# Mutating a minibinder against a PadR domain protein

The target is the bacterial transcription regulator PadR N-terminal domain-containing protein.

Target sequence: MRATSQFKKGALEMCVLDLVSKRDRYGYELTQIVNSFFSITEGALYPVLRRLVKEEYCYTYMKESPDGPSRKYYSITKSGEKYLRTLQADWKEFIVEVNKLMEEE

Starting minibinder: SIKRYLSLLLFYSIRLRRAAKAGDFKEAKRVLKKGRKVYRKLKRMVENGSEDEKRAFEKAKKAFRNAIILMLLKEEFYKMAQ

The predicted pose of the binder on its target:
């Protein structure tokens, strides 16, 4: 129960960090991907992004494109990678709890 | 029959996902209770089922579990937005 509750609060952080760990991504791109999985608004995601930067799990930089607007990109830090690994471990425990919930009377 | 319970579990999985996406967590939890009853009966029935029936059960189990995961995460995201 406690592990499940704590993980749910970090679920968006895990998703964002996993996506960014694969390659740097810009903010709107992240909102589109996460919304496709969870049907959440941009208003719900940007506070998560702001927190990840504040905690130094990500940093940002601007990148210009010859054919498009300059965009703010997010890059994962080494501390972000460590945090992601803890979230992934918590995900495994969360799945165990969901399996138990299926069995409860 | 096993086929009937497979269809019921998938039906409840779809309803659960729909309720969760709509933010109707009272309905989602109501559907979850019904789905768990079906899941438990189906699991027992499949113990003596064919290999095809066991494979179909594992797919239906995964669909139901994924619907539960969505419900739990959506409920938390809703709370975060408050």
């Amino acid at each position: 129960m406690r592990a499940t509750s704590q993980f749910k609060k970090g679920a968006l952080e895990m998703c964002v960090l996993d996506l960014v760990s694969k390659r740097d991504r810009y903010g709107y791109e992240l909102t589109q991907i996460v919304n496709s999985f969870f049907s959440i608004t941009e208003g719900a995601l940007y506070p998560v992004l702001r927190r990840l930067v504040k905690e130094e799990y990500c940093y940002t930089y601007m990148k210009e494109s010859p054919d498009g607007p300059s965009r703010k990109y997010y890059s994962i830090t080494k501390s972000g990678e460590k945090y992601l690994r803890t979230l992934q471990a918590d995900w495994k425990e969360f799945i165990v709890e969901v399996n138990k919930l299926m069995e409860e009377e | 029959s096993i086929k009937r319970y497979l269809s019921l579990l998938l039906f409840y999985s779809i309803r659960l996902r729909r309720a969760a996406k709509a933010g109707d967590f009272k309905e989602a939890k109501r559907v979850l209770k019904k789905g768990r009853k079906v899941y438990r009966k189906l699991k027992r029935m499949v113990e003596n089922g064919s290999e095809d029936e066991k494979r179909a059960f594992e797919k239906a189990k995964k669909a139901f579990r994924n619907a539960i995961i969505l419900m739990l995460l959506k409920e938390e995201f809703y709370k975060m937005a408050q």

All structures and binding effects here are computed, and only experiments could confirm them.

## R40Y and I69V

The variant combining R40Y in binder helix 2 with I69V in helix 3 is predicted to bind much more weakly than the starting design, which remains the reference for comparison. Originally, binder R40 hydrogen-bonds to the backbone of target E104 and lies against E105, while binder I69 meets target W91, F94, I95 and V98. The variant cannot be placed reliably on the target, so contacts cannot explain the loss or assign it to either mutation.

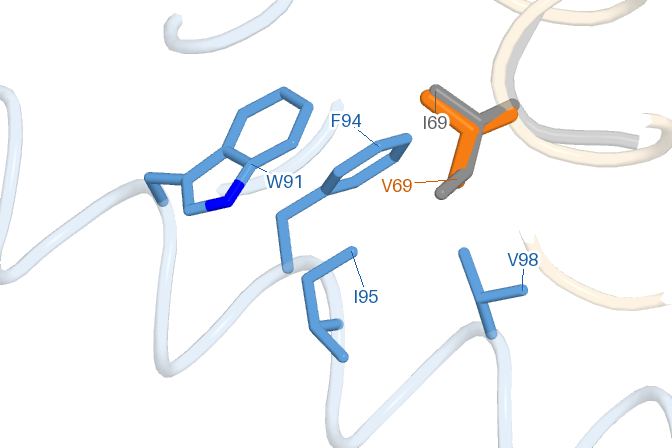
I69V near target W91, F94, I95 and V98, with the old side chain in gray, the new one in orange and target residues in blue. These views use one predicted model apiece and draw its polar contacts as dashes; the text goes by what most predictions agree on, which may be fewer bonds.

## F64M

F64M, in helix 3, is computed to be unfavorable. Both side chains touch target M102, but a flexible methionine may support it less well than a rigid ring. Binder R65 also loses its hydrogen bond to target N99, although binder L70 gains contact with target F38. F64 stays.

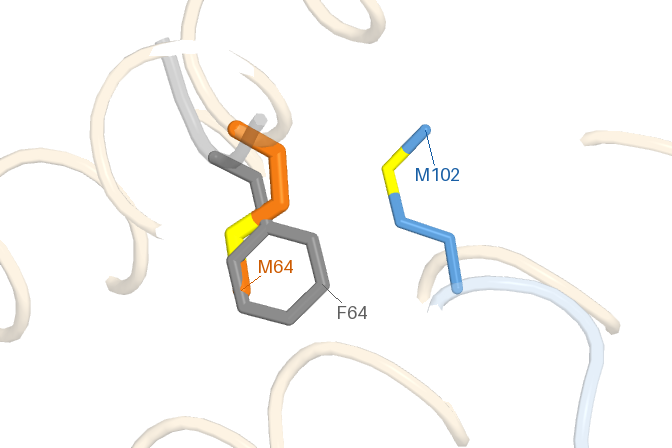
F64M beside target M102.

## L32I

With L32I in helix 2, predicted binding is about the same. Leucine only grazes target L101, and isoleucine makes no lasting contact, so there is probably little to lose. Binder R65 trades its hydrogen bond to target N99 for packing against I95 and V98. The reference is unchanged.

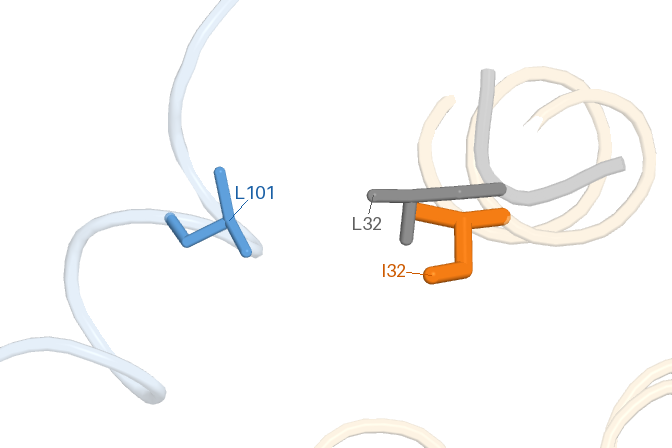
L32I near target L101.

## E76N

The E76N variant, mutated in helix 3, is expected to be a much weaker binder and is discarded. Glutamate lies against target K8 and K9. The shorter, neutral asparagine touches K8 and hydrogen-bonds to its backbone but misses K9, and binder L73 loses target K8 and F94. Glutamate's reach and negative charge plausibly suit these lysines, even without a modelled salt bridge.

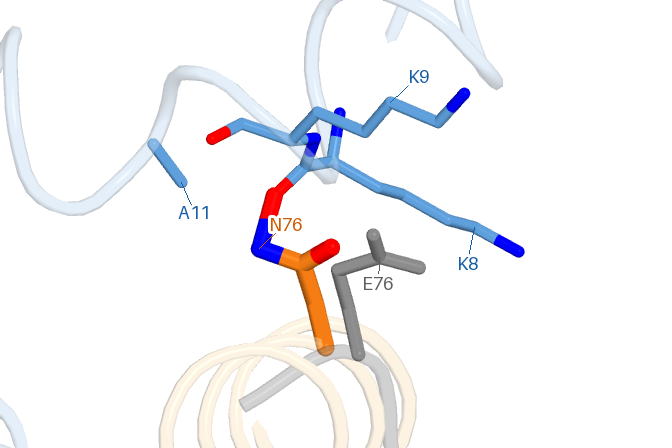
E76N with target K8, K9 and A11.

## R40Y and K43N

Together, R40Y and K43N in helix 2 are computed to be unfavorable. Tyrosine keeps contact with target E105 but loses the hydrogen bond to the E104 backbone. Asparagine gives up lysine's salt bridge to target E103, and binder Y39 stops hydrogen-bonding to that glutamate. Removing positive charges beside the target's acidic tail is a likely cause, though each mutation's share is unknown. Neither is kept.

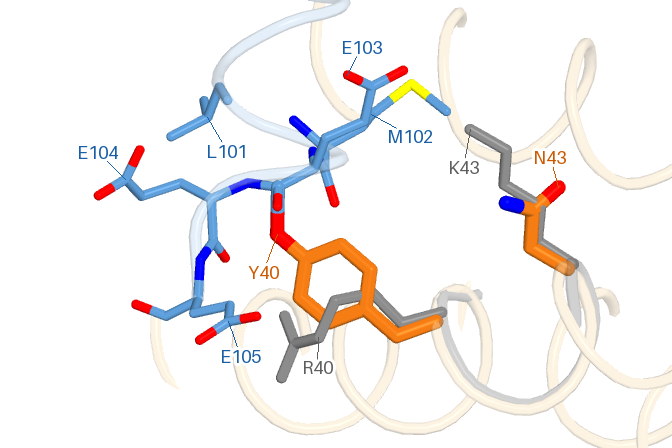
R40Y and K43N alongside target L101 through E105.

## L32F and I68V

A variant with L32F in helix 2 and I68V in helix 3 is predicted to bind more tightly. Phenylalanine rests against target L101, which leucine hardly reached, while valine keeps target V98 and releases M102. Binder R40 moves its hydrogen bond from the backbone of target E104 to that of E103 and gains a salt bridge with E105.

Better coverage of the hydrophobic target L101 may explain the gain, but the paired mutations cannot be separated here. Both enter the new reference.

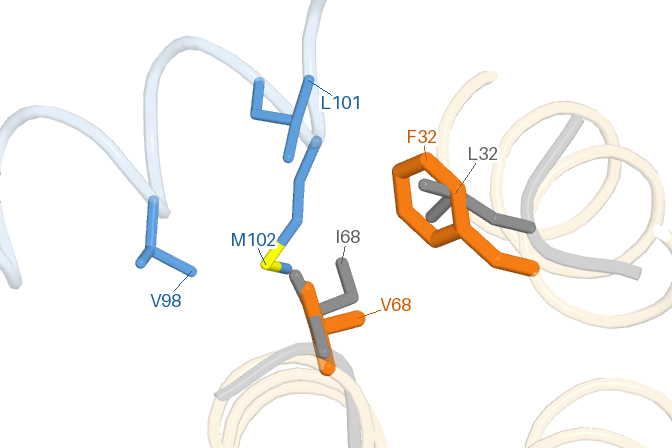
L32F and I68V with target V98, L101 and M102.

## F32Y and R36Q

F32Y and R36Q, both in helix 2, leave predicted binding essentially unchanged. Tyrosine replaces packing against target L101 with a hydrogen bond to its backbone. Glutamine loses arginine's salt bridge to target E104, but retains hydrogen bonds to the L101 and E104 backbones and adds one to the M102 backbone. These gains and losses may cancel. The reference keeps F32 and R36.

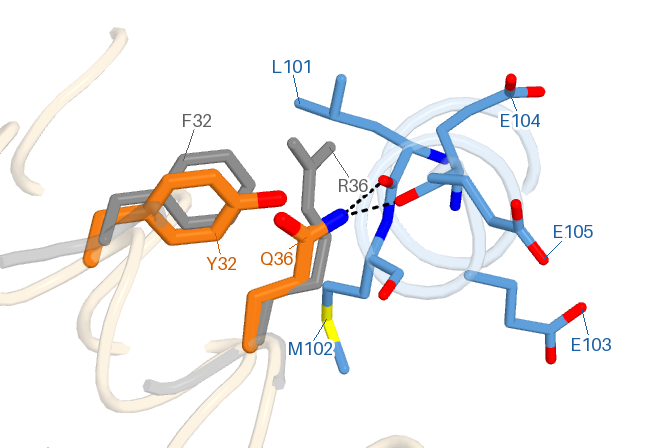
F32Y and R36Q next to target L101 through E105.

## K74F and F77Q

Introducing K74F and F77Q into helix 3 is computed to be strongly unfavorable. Binder F77 normally sits among target A11, L12, F38 and I40, whereas glutamine touches only target K8. Binder position 74 switches from target F38 to I40, and binder L73 loses target A11 and F94. Withdrawing a ring from a hydrophobic patch seems the likeliest cost, although K74F could contribute. Both are dropped.

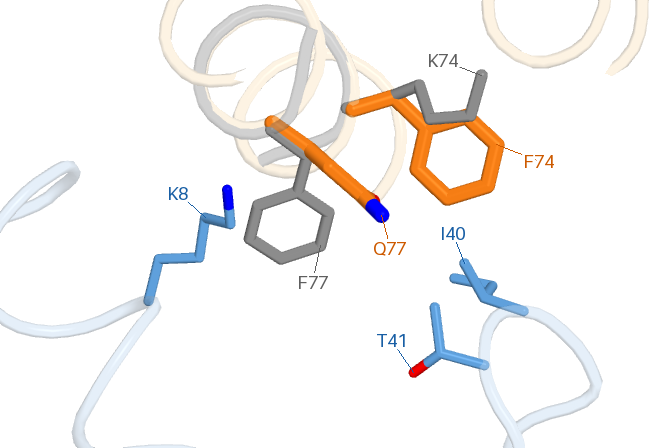
K74F and F77Q near target K8, I40 and T41, with the old binder superimposed on the new pose.

## K74Q

K74Q alone yields what is expected to be a stronger binder. In the reference, this helix 3 lysine leans on target F38. Glutamine instead contacts the adjacent loop residue, target S39, and hydrogen-bonds to its backbone, suggesting that a neutral amide suits this loop. Elsewhere, binder K21 reaches target F38 and binder Y39 regains packing against target E103, while binder R40 loses its salt bridge. This variant becomes the reference.

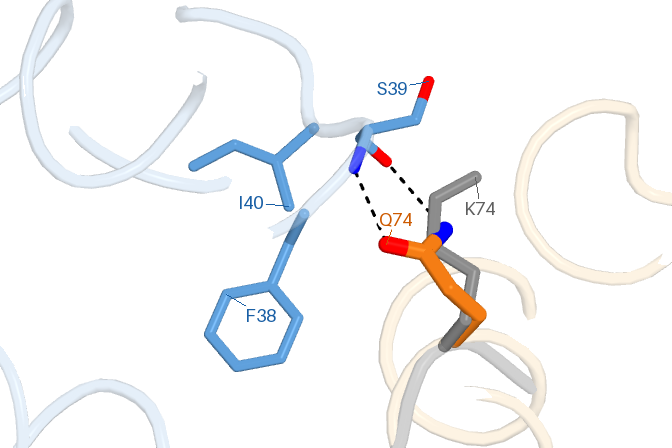
K74Q beside target F38, S39 and I40.

## R17W and M71L

Carrying R17W in helix 1 and M71L in helix 3, this variant is predicted to bind more weakly. Neither position contacts the target consistently, before or after. Binder K21 even gains a backbone hydrogen bond with target S39, and binder L72 reaches target L101, so the contacts do not explain the decline. The reference stands.

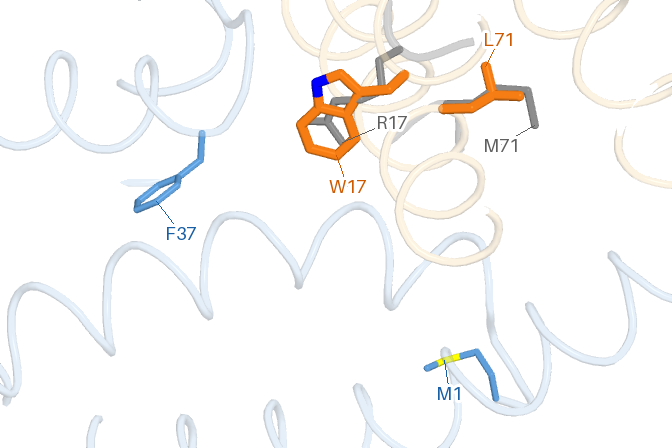
R17W and M71L with target M1 and F37.

## I69V

On its own, I69V in helix 3 is computed to be roughly neutral and is not adopted. Valine loses target I95 but still meets W91, F94 and V98, while binder R65 loses contact with target V98. The smaller side chain apparently covers enough of this hydrophobic surface. Its earlier pairing with R40Y used a different reference, so the cause of that large loss remains uncertain.

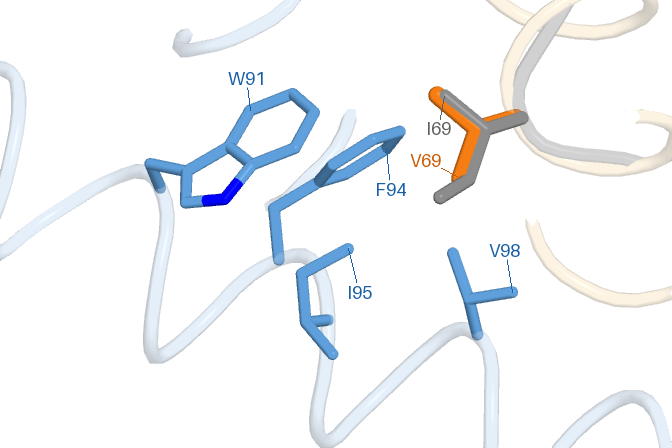
I69V facing target W91, F94, I95 and V98.

## N66D

The N66D variant is predicted to bind about as tightly as the reference. Neither side chain at this helix 3 position steadily engages the target, and other contacts are unchanged, which probably explains why the added charge matters little. N66 is retained.

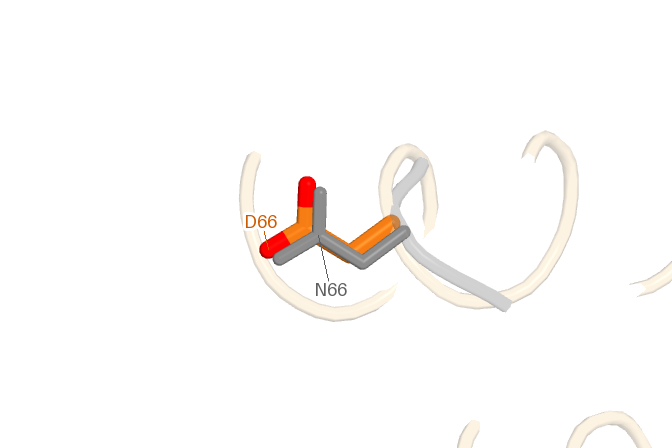
N66D, with no target residue close enough to be drawn.

## R36F and L72E

With R36F in helix 2 and L72E in helix 3, the design is expected to be a far weaker binder. Phenylalanine touches target L101 but cannot reproduce arginine's hydrogen bond to that residue's backbone or its salt bridges to target E104 and E105. Glutamate forms a salt bridge with target K8, giving up leucine's packing against target M1 and F94.

Binder K61 also gains a salt bridge, to target E103, but the new pairs apparently cannot offset the losses. Either mutation could be costly, and neither is carried forward.

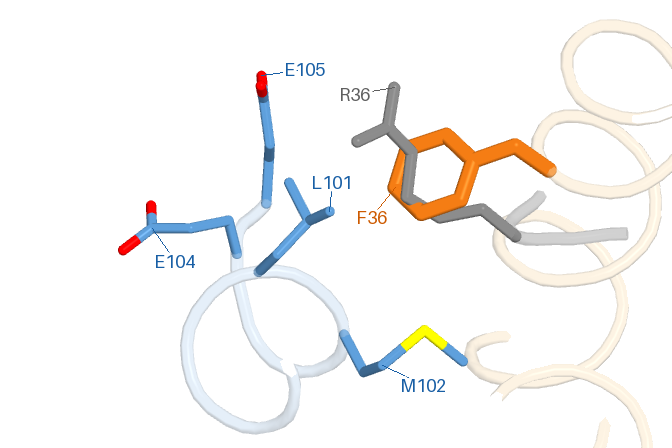
R36F with target L101, M102, E104 and E105.

## R17V and V68D

Pairing R17V in helix 1 with V68D in helix 3 is computed to be highly unfavorable, so the reference stays. Binder position 17 still has no lasting target contact. Aspartate remains against target V98, while binder R65 loses both that residue and its hydrogen bond to target N99. Burying a charge against a nonpolar side chain is the probable penalty, though an effect of R17V cannot be excluded.

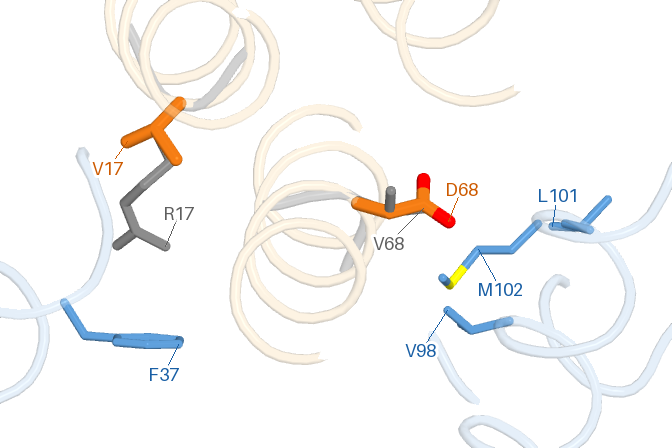
R17V and V68D with target F37, V98, L101 and M102.

## V68A and F77Y

The helix 3 variant with V68A and F77Y is predicted to bind more weakly and is set aside. Alanine scarcely reaches target V98. Tyrosine retains target L12, F38 and I40 and hydrogen-bonds to the K8 and L12 backbones, but loses A11. Alanine may be too small, the hydroxyl may displace the ring within its hydrophobic patch, or both.

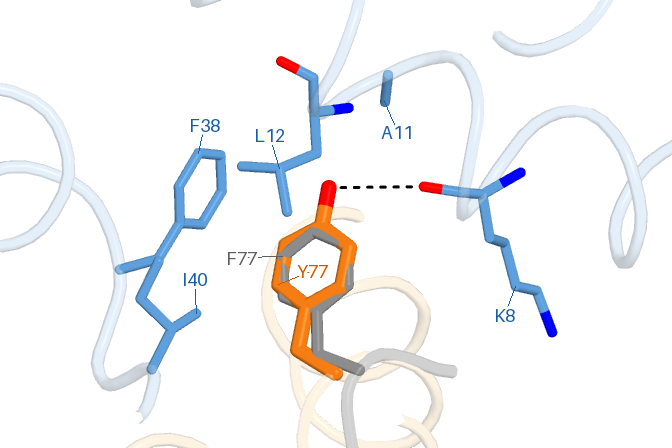
F77Y among target K8, A11, L12, F38 and I40.

## F32G and L72F

A weaker binder is expected from F32G in helix 2 combined with L72F in helix 3. Glycine removes the packing against target L101 and may also loosen its own helix. The new ring at binder position 72 keeps target F94 and exchanges M1 for V98 and L101, while binder L73 loses target K8. That ring either fails to compensate or carries a cost of its own. The reference keeps F32 and L72.

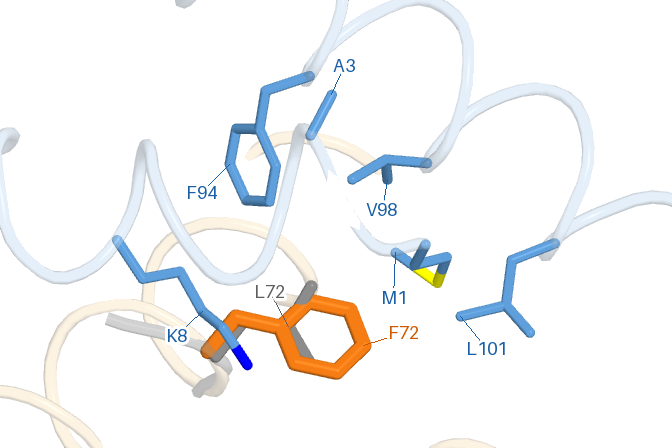
L72F with target M1, A3, K8, F94, V98 and L101.

## R18E and V68I

R18E in helix 1 and V68I in helix 3 are computed to make little difference, and neither is adopted. Binder position 18 has no persistent target contact with either charge. Isoleucine keeps target V98 and restores contact with M102. Valine and isoleucine thus seem similarly suitable, which suggests, without proving, that L32F supplied most of the earlier gain alongside I68V.

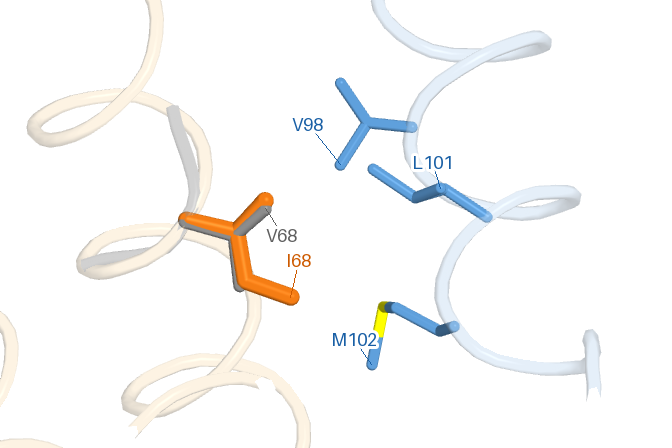
V68I near target V98, L101 and M102.

## The design with L32F, I68V and K74Q

The best design overall carries L32F, I68V and K74Q. It is predicted to bind much more tightly than the starting minibinder, and its interface is modelled with confidence.

Final sequence: SIKRYLSLLLFYSIRLRRAAKAGDFKEAKRVFKKGRKVYRKLKRMVENGSEDEKRAFEKAKKAFRNAVILMLLQEEFYKMAQ

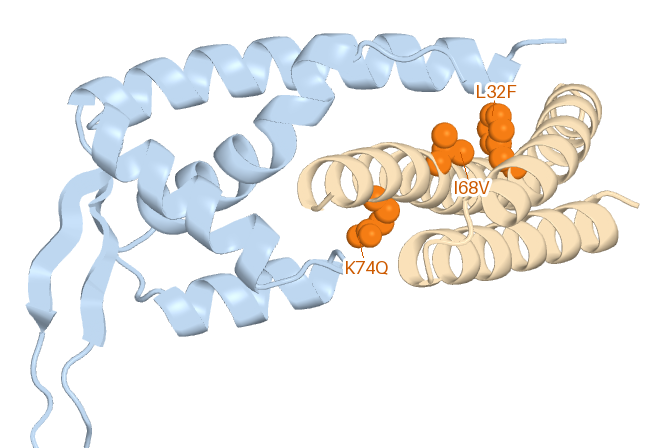
The final complex, with the target in pale blue, the binder in pale orange and the side chains changed by L32F, I68V and K74Q as orange spheres.

## What this target wants from a binder

The predictions favor a hydrophobic face on binder helix 3. Binder F64 covers target M102, while valine or isoleucine at binder positions 68 and 69 suits the surface around target V98. Binder L72 and L73 meet target F94, and binder F77 fits among target A11, L12, F38 and I40. From helix 2, an aromatic residue at position 32 reaches target L101.

Around this face, the predictions favor matched polar groups: glutamate at binder position 76 beside target K8 and K9, and glutamine at 74 for the backbone of target S39. Binder R36, R40 and K43, joined by Y39, engage the target's acidic tail from E103 to E105. Glutamine at binder position 36, which preserves hydrogen bonding, is tolerated alongside F32Y.

The computed results argue against methionine at binder position 64 and asparagine at 76. With less certainty, because the mutations came in pairs, they also discourage negative charge at 68 or 72, very small residues at 32 or 68, polar groups at 77, and replacements that strip hydrogen bonds and salt bridges from the target's acidic tail.